Scientist: Which part of the target, the SufE-family iron-sulfur metabolism protein from Ferrimonas, does this antibody cover?

Colleague: Mostly one face of a helix, where arginines and a lysine alternate with tryptophan, tyrosine and methionine. A second arginine-bearing helix and some loops complete the patch. The structures and the binding effects here are all computed, not measured, and may be mistaken.

Scientist: Here are the sequences, with residues counted straight along each chain.

Target: MIPSEAAFRENPVGPTLTREQLDAELKAQGHWQGRYRLLMKLGSRMPALAPQWHKADAEVAGCESATWLYHQELEGRHYFLADSEARIVRGLLVLVLAACNGRSSAELAQVGLDEWFRELGLADHLSPSRASGLNAVVRQILALADQI

Starting antibody, HC then LC: VH: DVQLQESGPSLVKPSQTLSLTCSVTGDSVSSDDWSWIRKFPGNRLEYMGFVNSVGGPYYNPSLKSRISITRDTSKNQYYLDLNSVTTEDTATYYCANFFLEYWGQGTLVTVSA VL: DIVLTQSPATLSVTPGNSVSLSCRASQSVYKFLHWYQQKSHESPRLLIKYASTLVSGIPSRFSGSGSGTDFTLSINSVETEDFGMYFCQQDEGLPLTFGGGTKLEIK

Here is the predicted structure of the unmutated complex.
């Protein structure tokens, strides 16, 4: 099935690792290599999904590395859990989840992920395959939130 | 100037728990993520896992539920516990930082009846 | 797991000659491939990070090249202190993995 309601509510990405904090920390890095290293360390703070949740039907299509996404709507707000085999993808997922977790559908429509990723330099420095995978995750999040 | 030092028993009996300590100086254990790596006889290295800057662990799936990595910020130490050891767990155990830039000296642990 | 295959397993060289060590990954690790030296009774020492970036304090006779799945460590004019084990290591994917090593020994 899917992870427990408690797992979604207690995910630190969003409530504790906030978009505002992550934005400030990443922008304080002077070079892309520093941002890249920080992204990999941020990925270590995202809870891993237990192996039982590495299910094919939760896999995000279009990601070169295996990537899983789960969604639950609780009291009108959307919650996500994710994991990936690739360390940098885990860091990118932290950015996505920090922006999206605990948001209503209306708030998700206004989250502005494309603009934020451009400000952080992701478009200029991610390989095409990493950029494509990230876009696939974002599209799936928005699609799941629109299933009203 | 970050330094890491492993400590613990050099001999452990099969089925027991192998417990090691890494003492960190020159940096706070809260300021980085910290890893355990082991090197088997025959020069094969295995990444075991890490504990992150807020105490959350990652474990190599090859170790399943046998492994625990924890820390004590007041002592500036982090720990490895490996349960139910066999002779195949005989190895030199290293502590290291997240990016494997700083390594301890290593400690040989022999698992023998 | 991403498998790193190093070749040759053993490389015998006369000091002063140049050598190249190979590391091949079972899938792309992009540039996230690092090289370590380990001498007897010592811990691993990072030589090259991100395929080709020489670590501060490492002699310039060491260099690295490659990306994706095929990587090379080169040592120009091997010196006696260079003998020992060499490992590649990837940190693109979890778990981190190491190659099986190349032993560089005196001919």

Scientist: The first candidate carries one LC swap in CDR-L3, G93Q. Gly93 only grazes the target's Glu85, Ala86 and Arg87. Kindly let me know what you would expect G93Q to do to the strength of binding, if anything.

Colleague: Probably strengthen it, so G93Q joins the parent. In the model, Gln93 lies against target Glu85. A likely reason is simply that glycine has no side chain to offer there, while glutamine has a polar one that suits a charged neighbor.

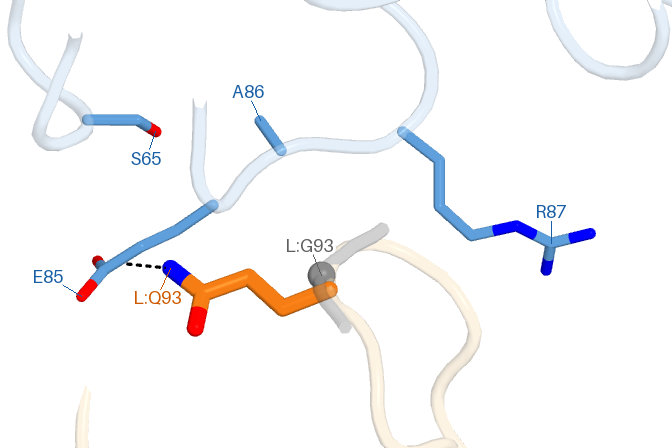
LC G93Q beside target residues Ser65, Glu85, Ala86 and Arg87, with the old side chain in gray, the new one in orange and the target in blue. Dashes in these pictures mark polar contacts in a single prediction; some don't hold up in repeat predictions, and the text doesn't count them.

Scientist: Next is HC D33L, in CDR-H1. Asp33 hydrogen-bonds to target Ser44. Could you say whether the binder attaches to the target better after D33L than before?

Colleague: No, it is predicted to attach far less well, and the parent keeps Asp33. The interface around Leu33 can't be modelled with confidence, so there are no new contacts to read. Leucine can't make the hydrogen bond, and it removes a negative charge from a surface rich in positive ones, which may be the cost.

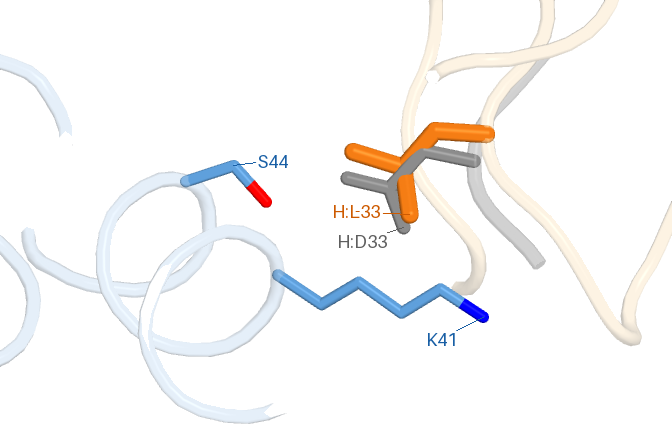
HC D33L near target residues Lys41 and Ser44.

Scientist: Now LC K31P, in CDR-L1. Lys31 has no steady contact with the target. Can you tell me, is the K31P variant better, worse, or the same as the parent for binding?

Colleague: Better, by prediction, and K31P is carried forward. Pro31 rests on target Trp32. Nearby, LC Phe32 reaches target Ile88, LC Tyr50 also meets Trp32, and LC Thr53 hydrogen-bonds to target Gln33. LC Tyr30 gives up its contacts with target Glu64 and Arg130. The inference is that a nonpolar proline suits a tryptophan better than a charged lysine does.

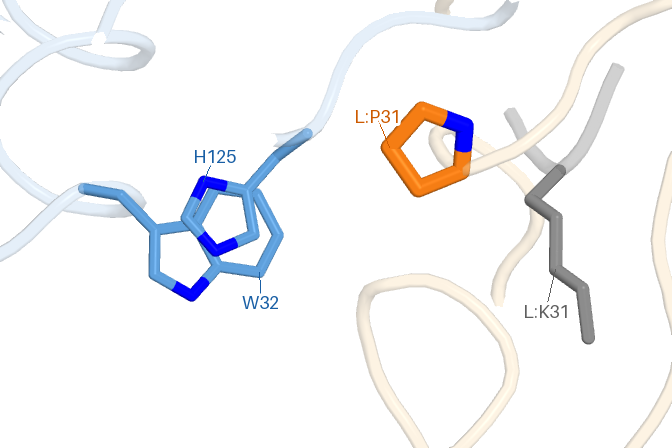
LC K31P near target residues Trp32 and His125.

Scientist: This candidate has three swaps: HC F50G in CDR-H2, HC F99L in CDR-H3 and LC Y50W in CDR-L2. HC Phe50 sits against target Ser44, HC Phe99 covers Arg37, Met40 and Lys41, and LC Tyr50 lies on Trp32 and Gln33. What would you expect the three together to do to binding strength?

Colleague: Probably nothing much, so the parent stays. HC Gly50 loses its steady contact and HC Leu99 keeps only target Arg37, while LC Trp50 holds the same two residues as the tyrosine. LC Asp91 also lets go of Arg87 and shifts onto Met40. The losses look tolerable as a set, but the set can't say what each swap does alone.

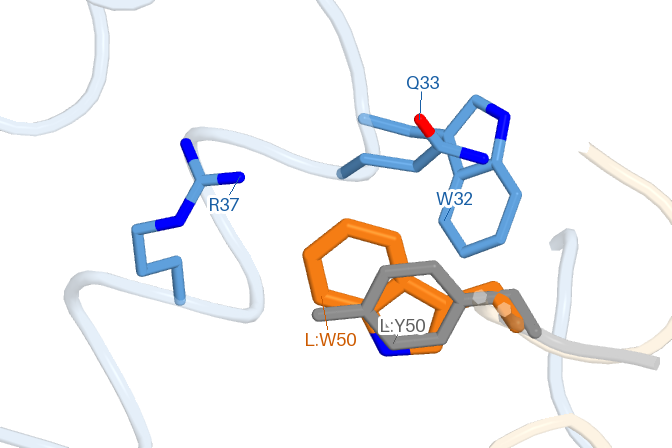
LC Y50W near target residues Trp32, Gln33 and Arg37.

Scientist: Then HC S31W, in CDR-H1, where Ser31 just brushes target Lys41. Does the binder attach better with S31W than without it?

Colleague: No, about as before, according to the prediction, and Ser31 stays in the parent. Trp31 also just brushes Lys41. Two small LC contacts appear, Ser28 with target Glu64 and Pro31 with target Leu126. A large aromatic side chain probably adds little where it finds no surface to cover.

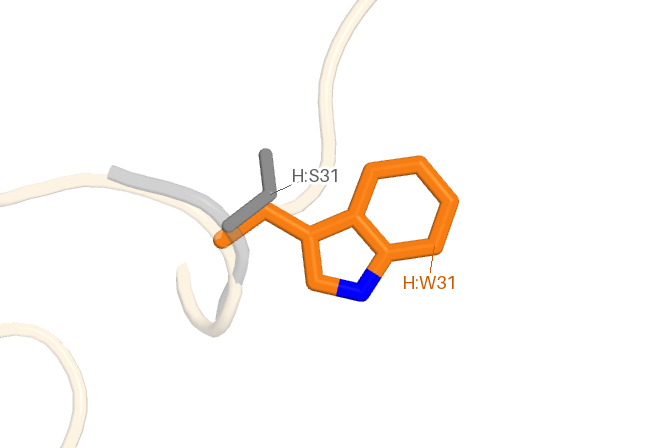
HC S31W, with no target residue close enough to be drawn.

Scientist: Back to CDR-L3 for LC Q93Y. The parent's Gln93 lies against target Glu85. Is the Q93Y variant better, worse, or the same as the parent?

Colleague: The same, as predicted, so glutamine remains. Tyr93 actually touches more: target Ser65, Glu85 and Ala86, plus a hydrogen bond to Arg130. The contacts don't explain why this brings no gain.

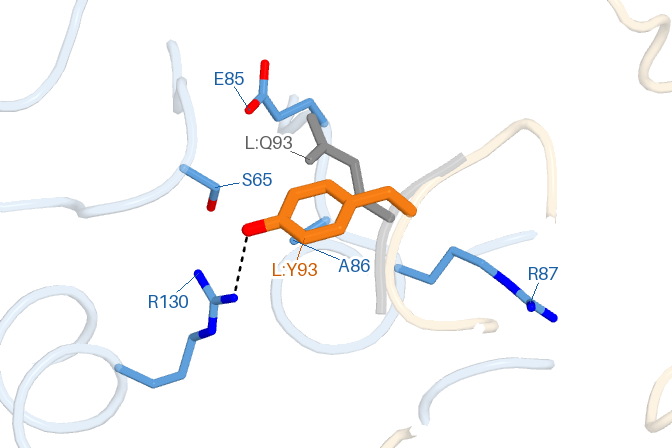
LC Q93Y near target residues Ser65, Glu85, Ala86, Arg87 and Arg130.

Scientist: Another triple: HC D32E in CDR-H1, HC F99Y in CDR-H3 and LC L96H in CDR-L3. Asp32 has a salt bridge with target Lys41, Phe99 covers Arg37, Met40 and Lys41, and Leu96 sits on Arg87. What would you expect these to do to the strength of binding?

Colleague: Probably weaken it greatly, and none is kept. The interface can't be modelled with confidence for any of the three. Glutamate keeps the charge of aspartate but is longer, tyrosine adds a hydroxyl, and histidine swaps a greasy side chain for a polar ring. Any of these might hurt, and the bundle doesn't show which does.

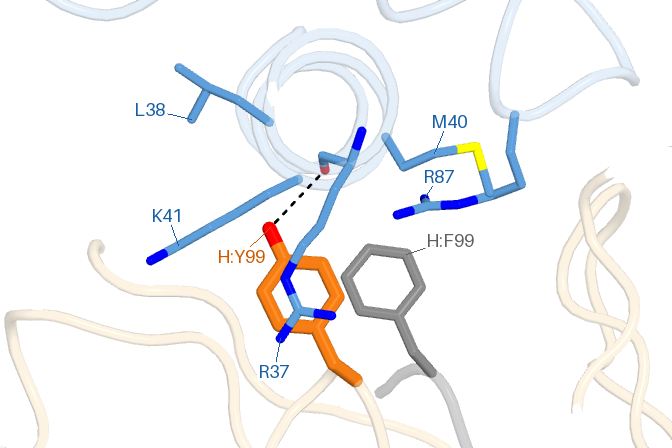
HC F99Y near target residues Arg37, Leu38, Met40, Lys41 and Arg87.

Scientist: LC Y30H is a single swap in CDR-L1. In the current parent, Tyr30 merely skims target Ser127. Does the binder attach better after it?

Colleague: No, the prediction is about as before, and Tyr30 stays. His30 skims target His125 and Ser127, and LC Leu94 gains a backbone pairing with target Glu85. With so little contact before or after, this position probably has little leverage over the choice between these two rings.

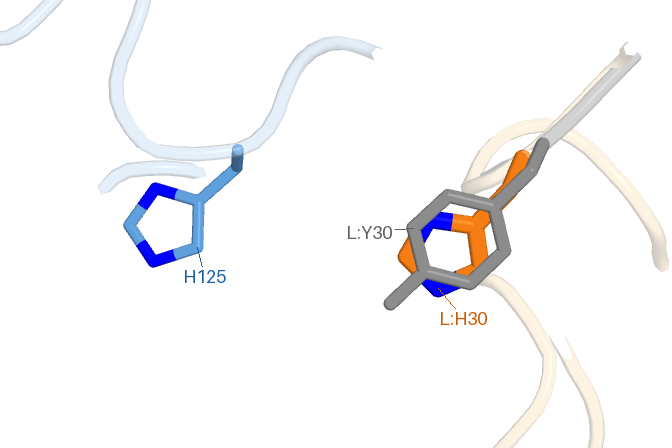
LC Y30H near target residue His125.

Scientist: Now HC F99L by itself. Phe99 in CDR-H3 covers target Arg37, Met40 and Lys41. Is this variant better, worse, or the same as the parent?

Colleague: The same, in the prediction, so Phe99 stays. Leu99 keeps its contact with Arg37 but loses Met40 and Lys41. Leucine is smaller yet still greasy, which may be enough here.

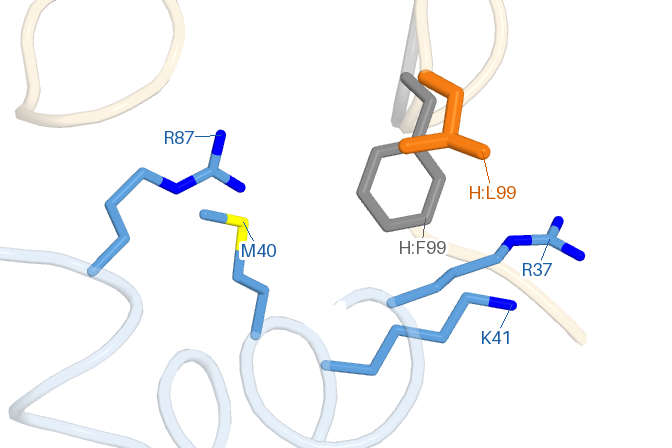
HC F99L near target residues Arg37, Met40, Lys41 and Arg87.

Scientist: The next candidate pairs HC F99Y with LC T53L in CDR-L2. Phe99 has the contacts you just described, and Thr53 hydrogen-bonds to target Gln33. What would you expect the pair to do to binding strength?

Colleague: Probably weaken it a great deal, and the parent is unchanged. Tyr99 gains a hydrogen bond to the backbone of target Arg37 and still touches Arg37 and Lys41, but not Met40. Leu53 lies on Gln33 without the hydrogen bond. LC Tyr50 loses Trp32, and LC Lys49 comes close to Arg37, a like charge. Trading a polar contact for a greasy one at Gln33 may cost something, but the two swaps can't be separated.

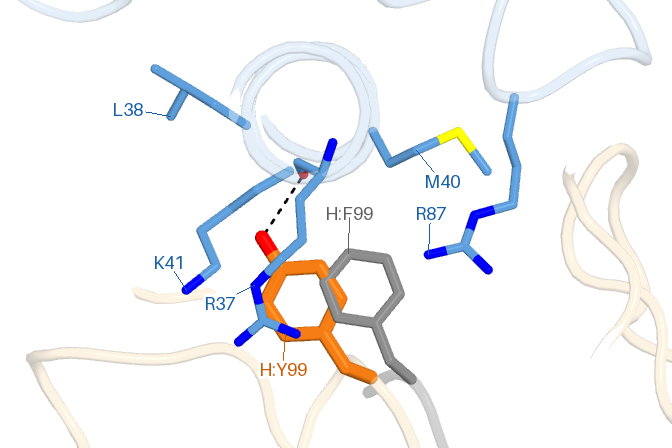
HC F99Y near target residues Arg37, Leu38, Met40, Lys41 and Arg87.

Scientist: LC L96W is on its own, in CDR-L3. Leu96 sits against target Arg87. Does the binder attach better with the tryptophan?

Colleague: No, far less well, by prediction, so leucine stays. The interface around Trp96 can't be modelled with confidence. Tryptophan is much bulkier than leucine, and the site may lack room for it.

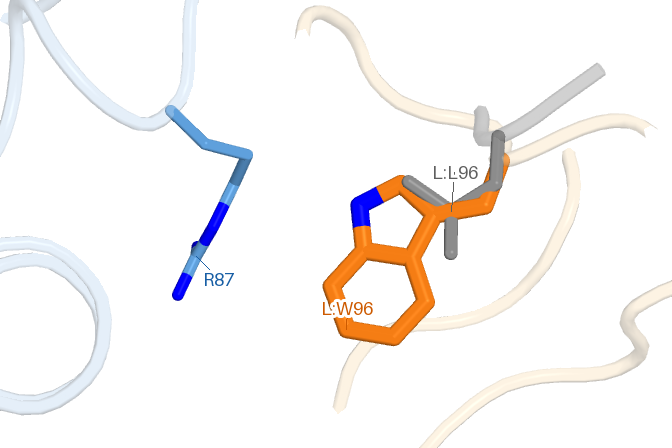
LC L96W near target residue Arg87.

Scientist: Two more CDR-L3 swaps come together, LC D91G and LC L94I. Asp91 has a salt bridge and a backbone hydrogen bond to target Arg87, and Leu94 rests on the same arginine. Is this variant better, worse, or the same as the parent?

Colleague: Better, as predicted, and both swaps enter the parent. Gly91 keeps the backbone hydrogen bond but not the salt bridge. Ile94 pairs backbone to backbone with target Glu85 and touches both Glu85 and Arg87. The added contacts at Glu85 may outweigh the lost charge pair, though neither swap is tested alone.

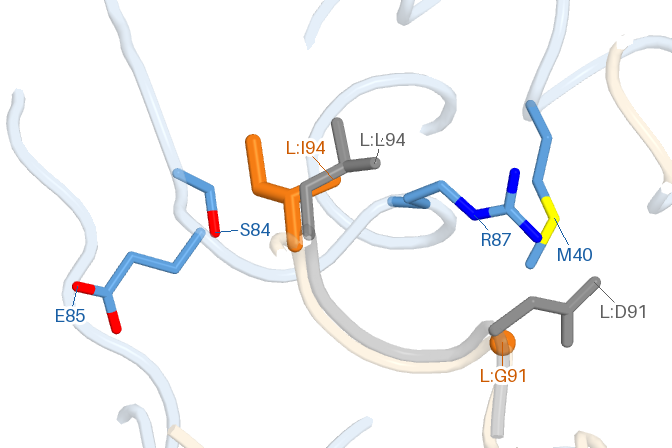
LC L94I and D91G near target residues Met40, Ser84, Glu85 and Arg87.

Scientist: Next, HC N52D in CDR-H2, LC F32Y in CDR-L1 and LC L96Y in CDR-L3. Asn52 hydrogen-bonds to the backbone of target Ser44, Phe32 nestles among Tyr36, Met40, Ile88 and Leu126, and Leu96 sits on Arg87. What would you expect the trio to do to the strength of binding?

Colleague: Probably weaken it severely, so all three are dropped. None of the new residues has a reliable modelled position. Tyrosine at LC 96 is again a bulky ring in place of leucine, in line with the tryptophan result, but the other two swaps may contribute as well.

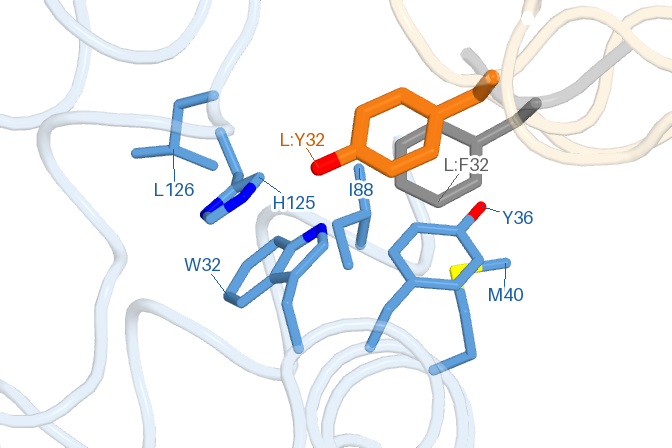
LC F32Y near target residues Trp32, Tyr36, Met40, Ile88, His125 and Leu126.

Scientist: Another trio: HC F50D in CDR-H2, HC F99G in CDR-H3 and LC Y30L in CDR-L1. Phe50 touches target Ser44, Phe99 covers Arg37, Met40 and Lys41, and Tyr30 skims His125 and Ser127. Does the binder attach better with these?

Colleague: No, less well, in the prediction, and the parent stands. Asp50 and Gly99 have no steady contact, and Leu30 only skims the target. HC Phe98 moves from Ser44 to Arg37, and LC Ile94 leaves Glu85. Losing the greasy side chain at HC 99 may matter, but it isn't isolated here.

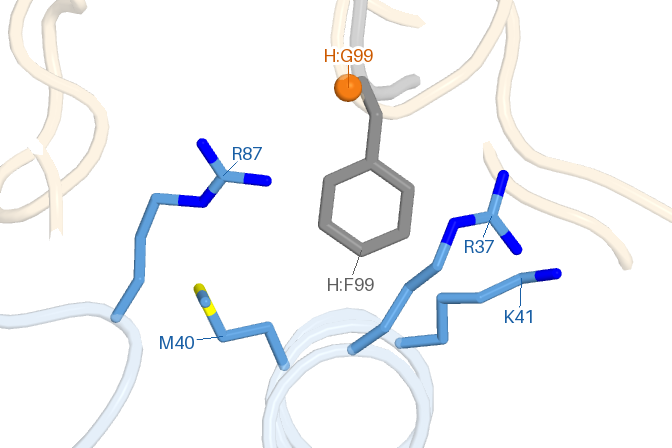
HC F99G near target residues Arg37, Met40, Lys41 and Arg87.

Scientist: This candidate combines HC S53D in CDR-H2, LC K49P in the framework and LC T53S in CDR-L2. HC Ser53 grazes target Arg45, LC Lys49 grazes Gln33, and LC Thr53 hydrogen-bonds to Gln33. Is it better, worse, or the same as the parent?

Colleague: Better, by prediction, and all three carry forward. HC Asp53 forms a salt bridge with Arg45, LC Pro49 has no steady contact, and LC Ser53 keeps the hydrogen bond to Gln33. HC Asp33 also settles against Lys41. The new opposite-charge pair is a plausible source of the gain, but the swaps are only seen together.

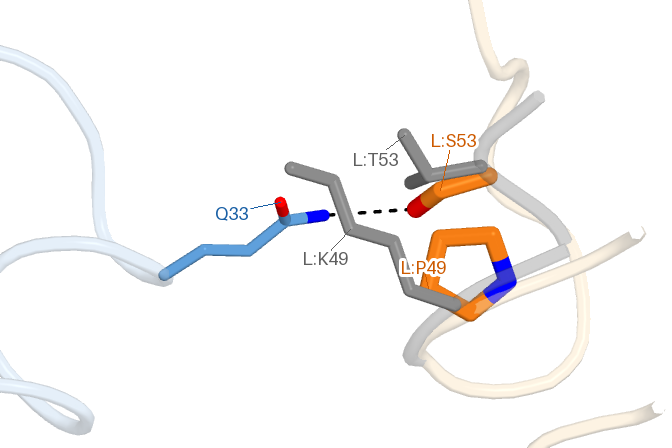
LC T53S and K49P near target residue Gln33.

Scientist: And HC E101G, in CDR-H3? Glu101 has a salt bridge with target Arg37. What would you expect it to do to binding strength, if anything?

Colleague: Probably weaken it drastically, so Glu101 stays. Gly101 has no steady contact. HC Asp33 loses Lys41, and LC Gln27 and Ser28 lose hydrogen bonds to Arg130 and Ser127. Removing the negative charge that faces Arg37 is the likeliest cause.

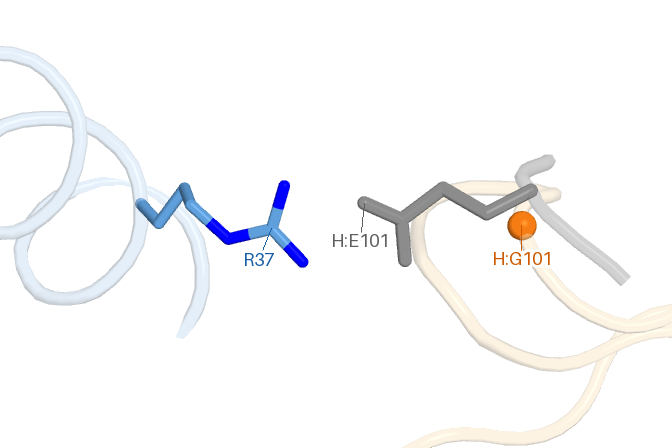
HC E101G near target residue Arg37.

Scientist: So which design is best overall?

Colleague: The parent as it now stands, with HC S53D and LC K31P, K49P, T53S, D91G, G93Q and L94I. It is predicted to bind far better than the starting antibody.

Final antibody, HC then LC: VH: DVQLQESGPSLVKPSQTLSLTCSVTGDSVSSDDWSWIRKFPGNRLEYMGFVNDVGGPYYNPSLKSRISITRDTSKNQYYLDLNSVTTEDTATYYCANFFLEYWGQGTLVTVSA VL: DIVLTQSPATLSVTPGNSVSLSCRASQSVYPFLHWYQQKSHESPRLLIPYASSLVSGIPSRFSGSGSGTDFTLSINSVETEDFGMYFCQQGEQIPLTFGGGTKLEIK

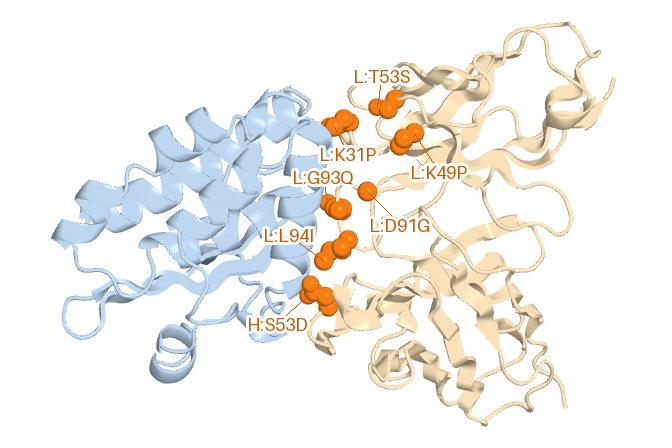
The whole final complex, with the target in pale blue, the binder in pale orange and the side chains that differ from the start as orange spheres.

Scientist: What does this target want from a binder?

Colleague: The predictions favor acids on the HC facing the basic helix. Asp33 and Glu101 matter most clearly, since losing either one alone is costly. Asp32 pairs with Lys41, and Asp53 with Arg45, though both are tested only in bundles. An acid isn't needed everywhere: LC Gly91 appears in an improved pair.

HC 99 favors a greasy side chain. Phenylalanine and leucine rank alike, while tyrosine and glycine appear only in losing bundles. HC Phe50 looks less critical, as glycine there belongs to a bundle that changes little.

On the LC, position 96 wants leucine. Tryptophan alone is very damaging, and histidine and tyrosine both sit in failed bundles. Proline at 31 suits Trp32, and Phe32 fills a greasy pocket that is best left alone on present evidence. Glutamine at 93 beats glycine, with tyrosine no better. A small hydroxyl residue at 53 can hold Gln33, whereas leucine there appears only in a failed pair.

The main things to avoid are stripping acids from HC 33 or 101 and forcing a bulky ring into LC 96. More contact isn't a guarantee either, as LC Q93Y shows.